The target was a DUF4254 domain-containing protein.

Target sequence: MIAVGSRHGHRRAILRAMFRRKPDLPPDLHAAWWSFVDCAEVIEAGRRVLLGTLPTGRVEPAPIGAGTDAVRRSITDARAWMPDWRLDELEHDWQECVDALDAAEKALDDVDQVAASTDELEELLTILQDVIDPLDTFADAEREWRRRWRPPKERADVG

Starting minibinder sequence: SEEIERVLAMINEIFEELAEMEREGPTPKGIRRIRFRIEYLEVHVEKALAAGDPSEEDELEALLELLKEAREKLREIVERARAAA

Co-folded model of the target and the binder:
């Protein structure tokens, strides 16, 4: 067995390598990276479910509620993995992601209320921005992961 | 169809917002707003393409190409502003 003490980590690392390129990390940061990826991917999945429930015309509460519930579940799942990637090197980005999860969760109640009280798509999209914008913070954190641990070969080739 | 026309109208509004952003300079909030609206429309066009109605396929692909152009224009505006700073 190659992955000592990480029965699921080895399989997750293989699957992640197929879809999300790992930065050039010291081995002791591999588990934290994949925990961050778990957070980012569940958030990405939840937001796409929400976006897919939105109308292109009149607002209908029932489909939107399934989307906001999916994002709530994604936030819950992401919170479970947040401690596993809290690193001194990324403390600011980690805290920004905590704050983003809090802000998005709070905004979801407003989305449900607006969806129940309006049939105007533009009003719904405007309030949804308050959910979506905070969750983009995970993309910012990913860029910092990649900036901090850039491959030496990539720097030399560009340079 | 009426849905395709609504999506096209929203895409046209995005291009109007991009033109305004280019004149006035991008802001982080403006960038996030436009990126969100593009993603929202991409999800719906992709969903409609997956439904597989052959009579709509050419129009839906044209909408997706317009959304791709909107993303590229946004990227150009942001890069131009960064270079000017």
């Amino acid at each position: 067995m190659i992955a000592v003490g990480s029965r699921h980590g080895h399989r997750r690392a293989i699957l992640r390598a197929m879809f999300r390129r790992k930065p050039d990390l010291p081995p002791d940061l591999h588990a934290a990276w994949w925990s961050f990826v778990d957070c980012a991917e569940v958030i990405e999945a939840g937001r796409r479910v929400l976006l897919g429930t939105l109308p292109t015309g009149r607002v209908e509460p029932a489909p939107i509620g399934a989307g906001t519930d999916a994002v709530r579940r994604s936030i819950t799942d992401a919170r479970a993995w947040m401690p596993d990637w809290r690193l001194d090197e990324l403390e600011h980005d980690w805290q920004e992601c905590v704050d983003a999860l809090d802000a998005a969760e709070k905004a979801l109640d407003d989305v449900d209320q607006v969806a129940a009280s309006t049939d105007e798509l533009e009003e719904l999209l405007t309030i949804l921005q308050d959910v979506i914008d905070p969750l983009d913070t995970f993309a910012d954190a990913e860029r910092e992961w990649r900036r901090r641990w850039r491959p030496p070969k990539e720097r030399a080739d560009v340079g | 169809s009426e849905e395709i026309e609504r999506v096209l109208a929203m895409i046209n509004e995005i291009f109007e917002e991009l033109a305004e952003m280019e004149r006035e300079g991008p802001t982080p909030k403006g960038i996030r707003r436009i990126r969100f609206r593009i993603e929202y429309l991409e999800v719906h066009v992709e969903k409609a393409l997956a439904a597989g109605d052959p009579s709509e396929e050419d129009e839906l692909e044209a909408l997706l190409e317009l959304l791709k152009e909107a993303r590229e224009k946004l990227r150009e505006i942001v890069e131009r502003a960064r270079a000017a700073a």

All structures and outcomes here were computed, and none was measured.

## Round 1

The F36D, V43T, E46D, K47T variant was predicted to perform far worse than the starting design. All four sites lay on binder helix 2. Phe36 had rested against target Leu51, Leu125, Leu128, Gln129 and Ile132, and Val43 against Leu51. Glu46 had paired with target Arg48, and Lys47 had hydrogen-bonded to the Gly52 backbone. No reliable pose emerged. Placing a charged aspartate in a mostly hydrophobic patch was probably costly, although its effect was not isolated.

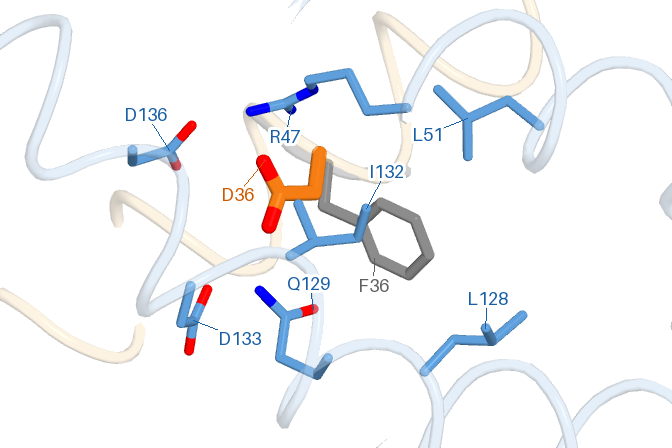
F36D overlaid on the earlier pose, with the old side chain gray, the new one orange and target residues, including Leu51, Leu128 and Ile132, blue. Dashes in these pictures mark polar contacts in a single prediction; the text counts only contacts that most of the models share.

## Round 2

With M21L and G30L, predicted engagement was essentially preserved, and the starting design remained the current lead. Neither site, on helices 1 and 2 respectively, contacted the target consistently before or after.

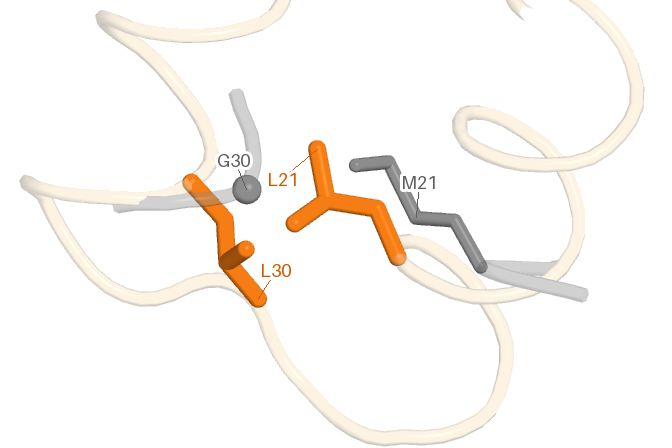
M21L and G30L, with no target residue near enough to draw.

## Round 3

Given R37M and E46R, the variant was expected to fall short of the current lead. Met37 kept Arg37's contact with target Leu125 but lost its salt bridge to Glu122, while Arg46 lost the pairing with target Arg48. Removing complementary charges probably explained the decline.

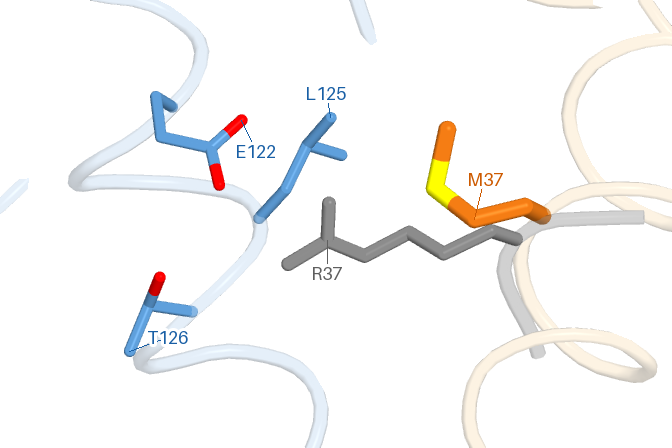
R37M with target Glu122, Leu125 and Thr126.

## Round 4

The R37I, E39Q, Y40R, E46Q variant performed far worse than the current lead in the predictions. It could not be placed reliably. The substitutions removed the charged partners of target Glu122, Arg47 and Arg48, and put a charge where Tyr40 had lain against target Leu54 and Leu125. Any of these could have contributed.

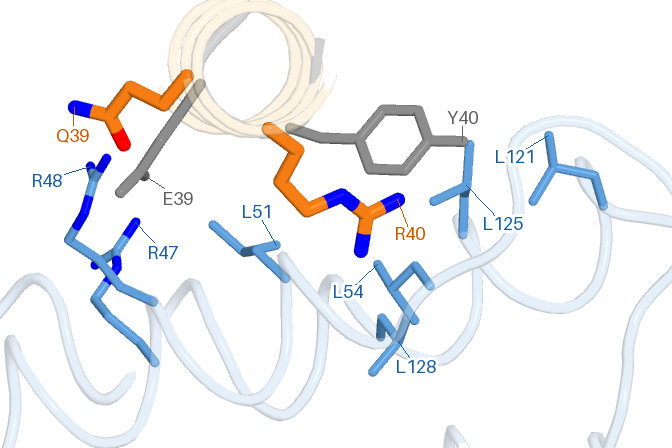
Y40R and E39Q overlaid on the earlier pose, with target Arg47, Leu51, Leu54 and Leu125.

## Round 5

With E3G and R37H, modelled engagement was impaired. Glu3, on helix 1, had only grazed target Thr56. The likelier cause was His37, which, shorter than arginine and mostly neutral, held neither target Glu122 nor Leu125.

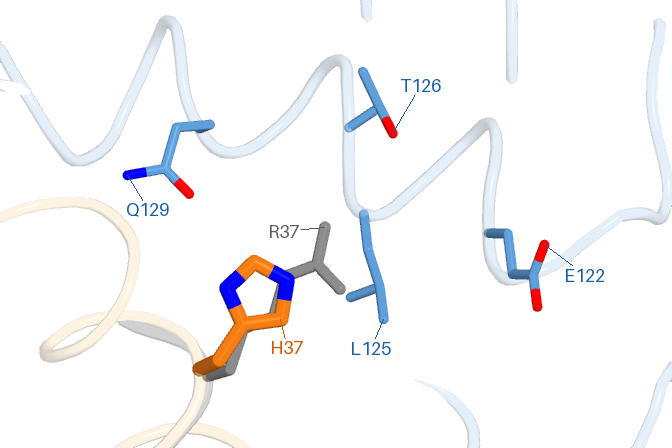
R37H with target Glu122, Leu125, Thr126 and Gln129.

## Round 6

Given E39D and K47Q, the variant was expected to surpass the current lead, and both substitutions were carried forward. The shorter Asp39 kept the salt bridge to target Arg47 but left Leu51. Binder Gln47 lay against target Gly52, whose backbone the lysine had hydrogen-bonded. On helix 1, Val7 gained contact with target Thr56, and Met10 traded Leu121 for Thr56. The binder may have settled more favorably, but neither substitution could be credited alone.

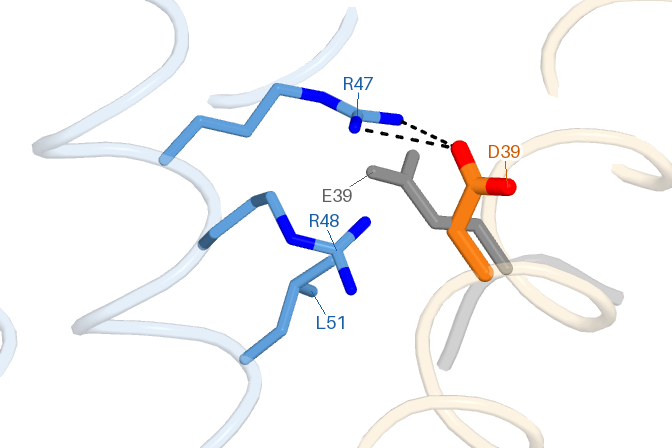
E39D with target Arg47, Arg48 and Leu51.

## Round 7

The R35L, R37S variant was predicted to perform far worse than the current lead. Leu35, on helix 2, removed a positive charge near target Arg143, while Ser37 lost both target Glu122 and Leu125. Binder Arg32 also lost contact with target Asp136 and Asp140. These losses apparently outweighed any relief from repulsion.

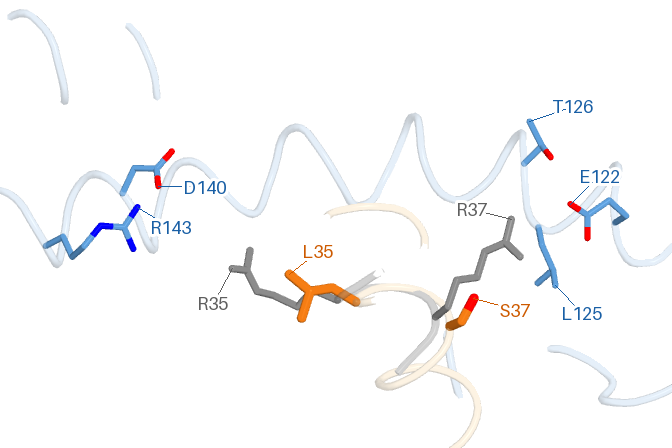
R37S and R35L with target Glu122, Leu125, Asp140 and Arg143.

## Round 8

With R33H and L74I, predicted engagement weakened. Arg33, on helix 2, had only brushed target Glu122 and Gln129, and His33 brushed Gln129 alone. Position 74, on helix 3, had no lasting target contact in either form. Losing a positive charge near Glu122 may have mattered, but the contacts gave no clear explanation.

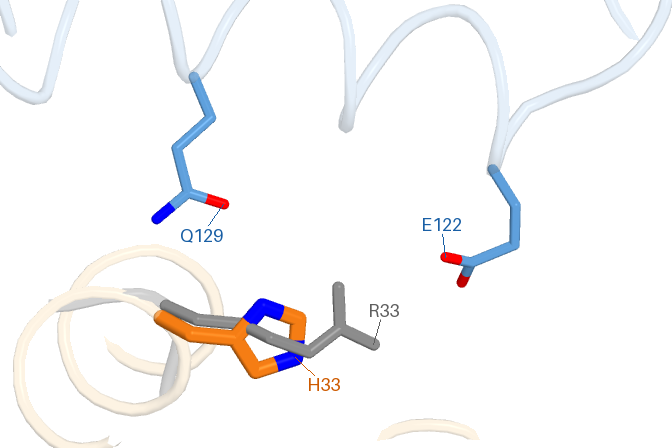
R33H with target Glu122 and Gln129.

## Round 9

Given P28G and H44K, the variant was expected to bind better than the current lead and replaced it. Both sites lay on helix 2, but position 28 made no consistent target contact. Lys44 kept histidine's contact with target Thr56 and added hydrogen bonds to the Gly52 and Leu54 backbones, plausibly because its long, flexible side chain could reach their carbonyls. Binder Arg6 also gained a hydrogen bond and packing with Thr56.

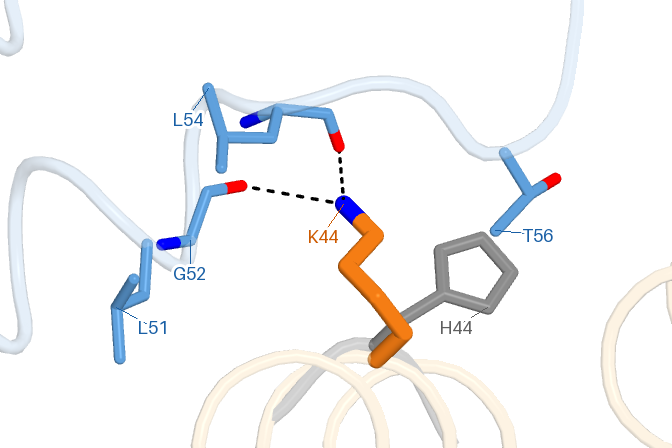
H44K with target Leu51, Gly52, Leu54 and Thr56.

## Round 10

The K44H, Q47K variant, which restored two starting residues, was predicted to perform worse than the current lead. His44 hydrogen-bonded to the target backbone at Leu51 and Leu54 instead of Gly52 and Leu54. Lys47 kept the glutamine's hydrogen bond to target Gly52 but not its packing, and binder Glu3 and Arg6 lost contacts with Thr56. Since Gly28 was retained, the result supported Lys44 and Gln47 as a pair.

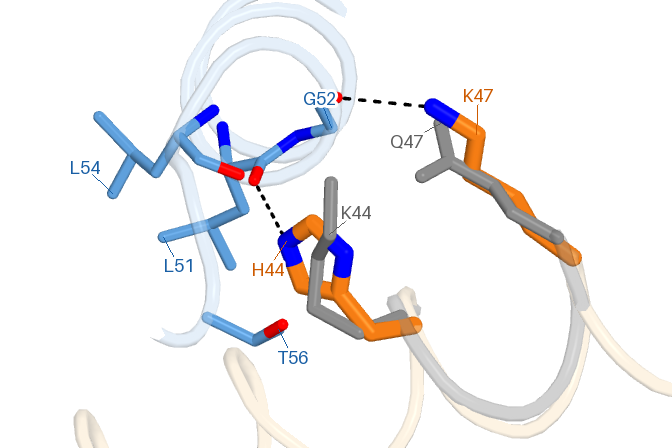
K44H and Q47K with target Leu51, Gly52, Leu54 and Thr56.

## Round 11

With R33V, R37F, D39N and V43A, computed engagement was severely impaired. No dependable pose was found. The binder had lost the charges that paired with target Glu122 and Arg47, and some of the bulk facing Leu51, a plausible combined cause.

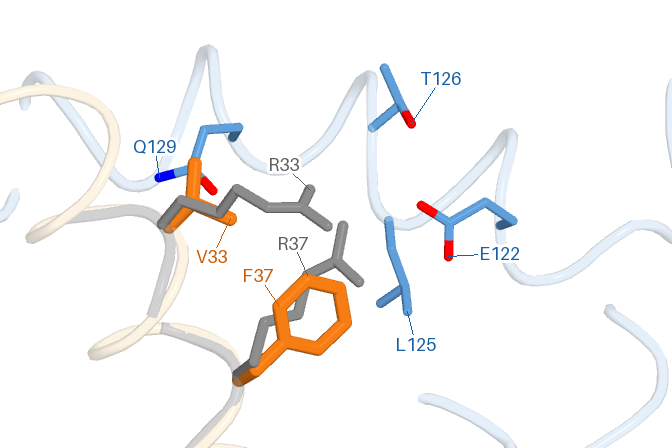
R37F and R33V overlaid on the earlier pose, with target Glu122, Leu125 and Gln129.

## Round 12

Given R6K, D39S, E46Q and R82F, the variant was expected to fall far short of the current lead. Arg6 had hydrogen-bonded to target Thr56 and lain against it and Gly57, whereas Lys6 only skimmed them. Ser39 and Gln46 replaced the salt bridges to target Arg47 and Arg48 with hydrogen bonds, probably weaker attachments. Phe82, on helix 3, removed a like charge near target Arg147 but formed no lasting contact.

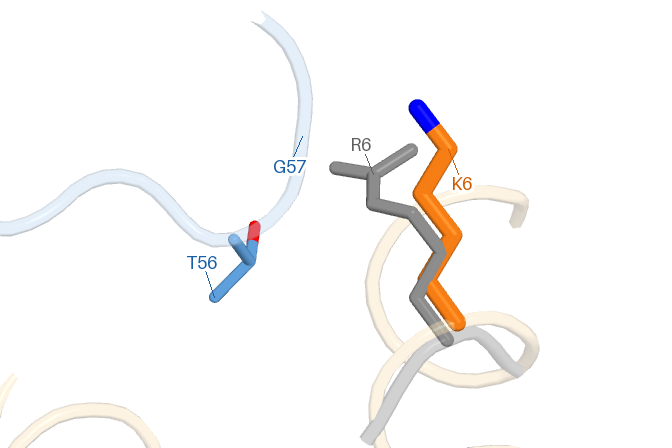
R6K with target Thr56 and Gly57.

## Round 13

The R6N, M10L, K29A, Y40W variant was predicted to outperform the current lead, and all four substitutions were kept. Tyr40 had contacted target Leu54 and Leu125 and hydrogen-bonded to the Pro55 backbone. Trp40 gave up that bond but extended its packing to target Leu51, Thr56 and Leu121. Asn6 still hydrogen-bonded to Thr56 but left Gly57, Leu10 kept Thr56 but left Leu121, and position 29 remained without a regular partner. Broader coverage of the leucine patch by the indole ring was a plausible, though unisolated, source of the gain.

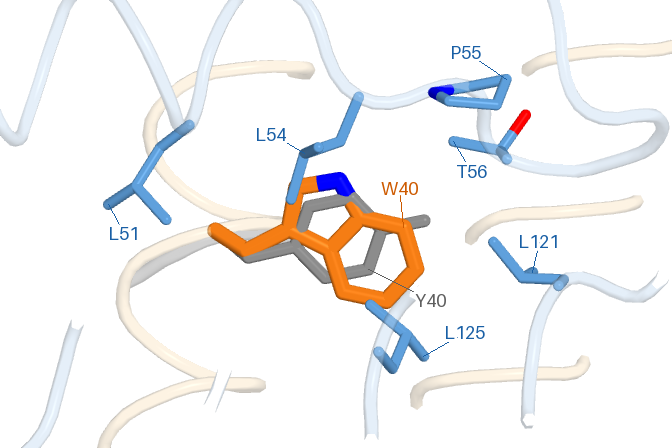
Y40W with target Leu51, Leu54, Thr56, Leu121 and Leu125.

## Round 14

With R32W and E46L, predicted engagement fell sharply. Trp32, on helix 2, still touched target Asp133 but lost Arg32's salt bridge to it and the backbone hydrogen bond to Gln129. Leu46 exchanged the salt bridge to target Arg48 for contact with target Ile14. Hydrophobic packing appeared to be a poor replacement for these charge pairs.

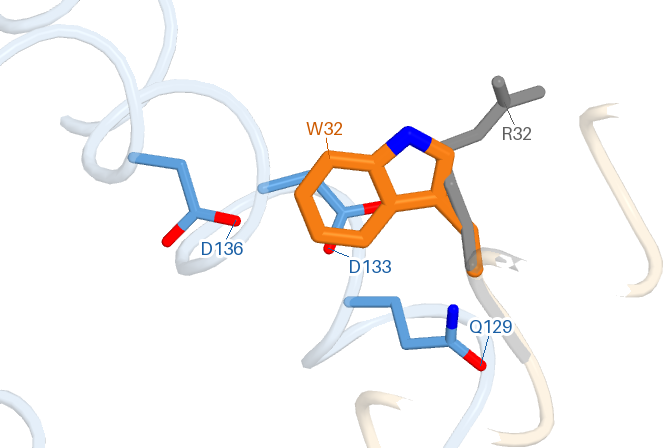
R32W with target Gln129, Asp133 and Asp136, the earlier binder overlaid on the new pose.

## Round 15

Given I31V, R33K, L64R and R82K, the variant was expected to roughly equal the current lead, which was retained. Lys33 kept the positive charge and lightly touched target Glu122 and Gln129, where Arg33 had grazed only Gln129. Position 31 on helix 2 and positions 64 and 82 on helix 3 had no persistent target contact before or after.

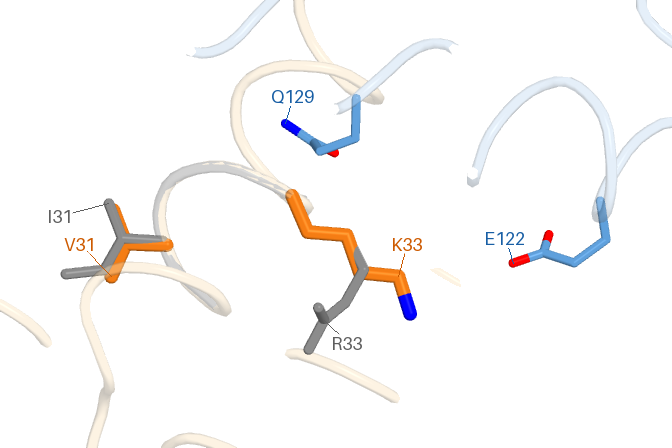
R33K and I31V with target Glu122 and Gln129.

## Final design and target preferences

The best design came from round 13 and carried R6N, M10L, P28G, K29A, E39D, Y40W, H44K and K47Q. It was predicted to bind far better than the starting design, with a confidently modelled interface.

Final sequence: SEEIENVLALINEIFEELAEMEREGPTGAGIRRIRFRIDWLEVKVEQALAAGDPSEEDELEALLELLKEAREKLREIVERARAAA

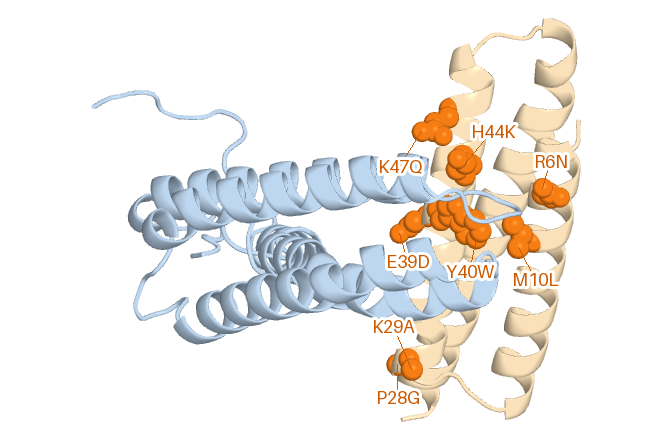
The final complex, with the target pale blue, the binder pale orange and side chains differing from the start as orange spheres.

The predictions favored an interface carried by binder helix 2, with aromatic Phe36 and Trp40 and the smaller Val43 covering the target patch around Leu51, Leu54 and Leu125. Around it they favored complementary charges: binder Arg32, Arg37, Asp39 and Glu46 against target Asp133, Glu122, Arg47 and Arg48, respectively. The target stretch from Gly52 to Thr56 suited hydrogen-bond donors, supplied by binder Asn6, Lys44 and Gln47, with nonpolar Val7 and Leu10 against Thr56.

The predictions disfavored variants that put a charge at binder position 36 or 40 or removed one of those four salt bridges. Every variant replacing Arg37 or Glu46 fared worse, though each also carried other substitutions. Rounds confined to positions with little or no target contact brought no predicted gain.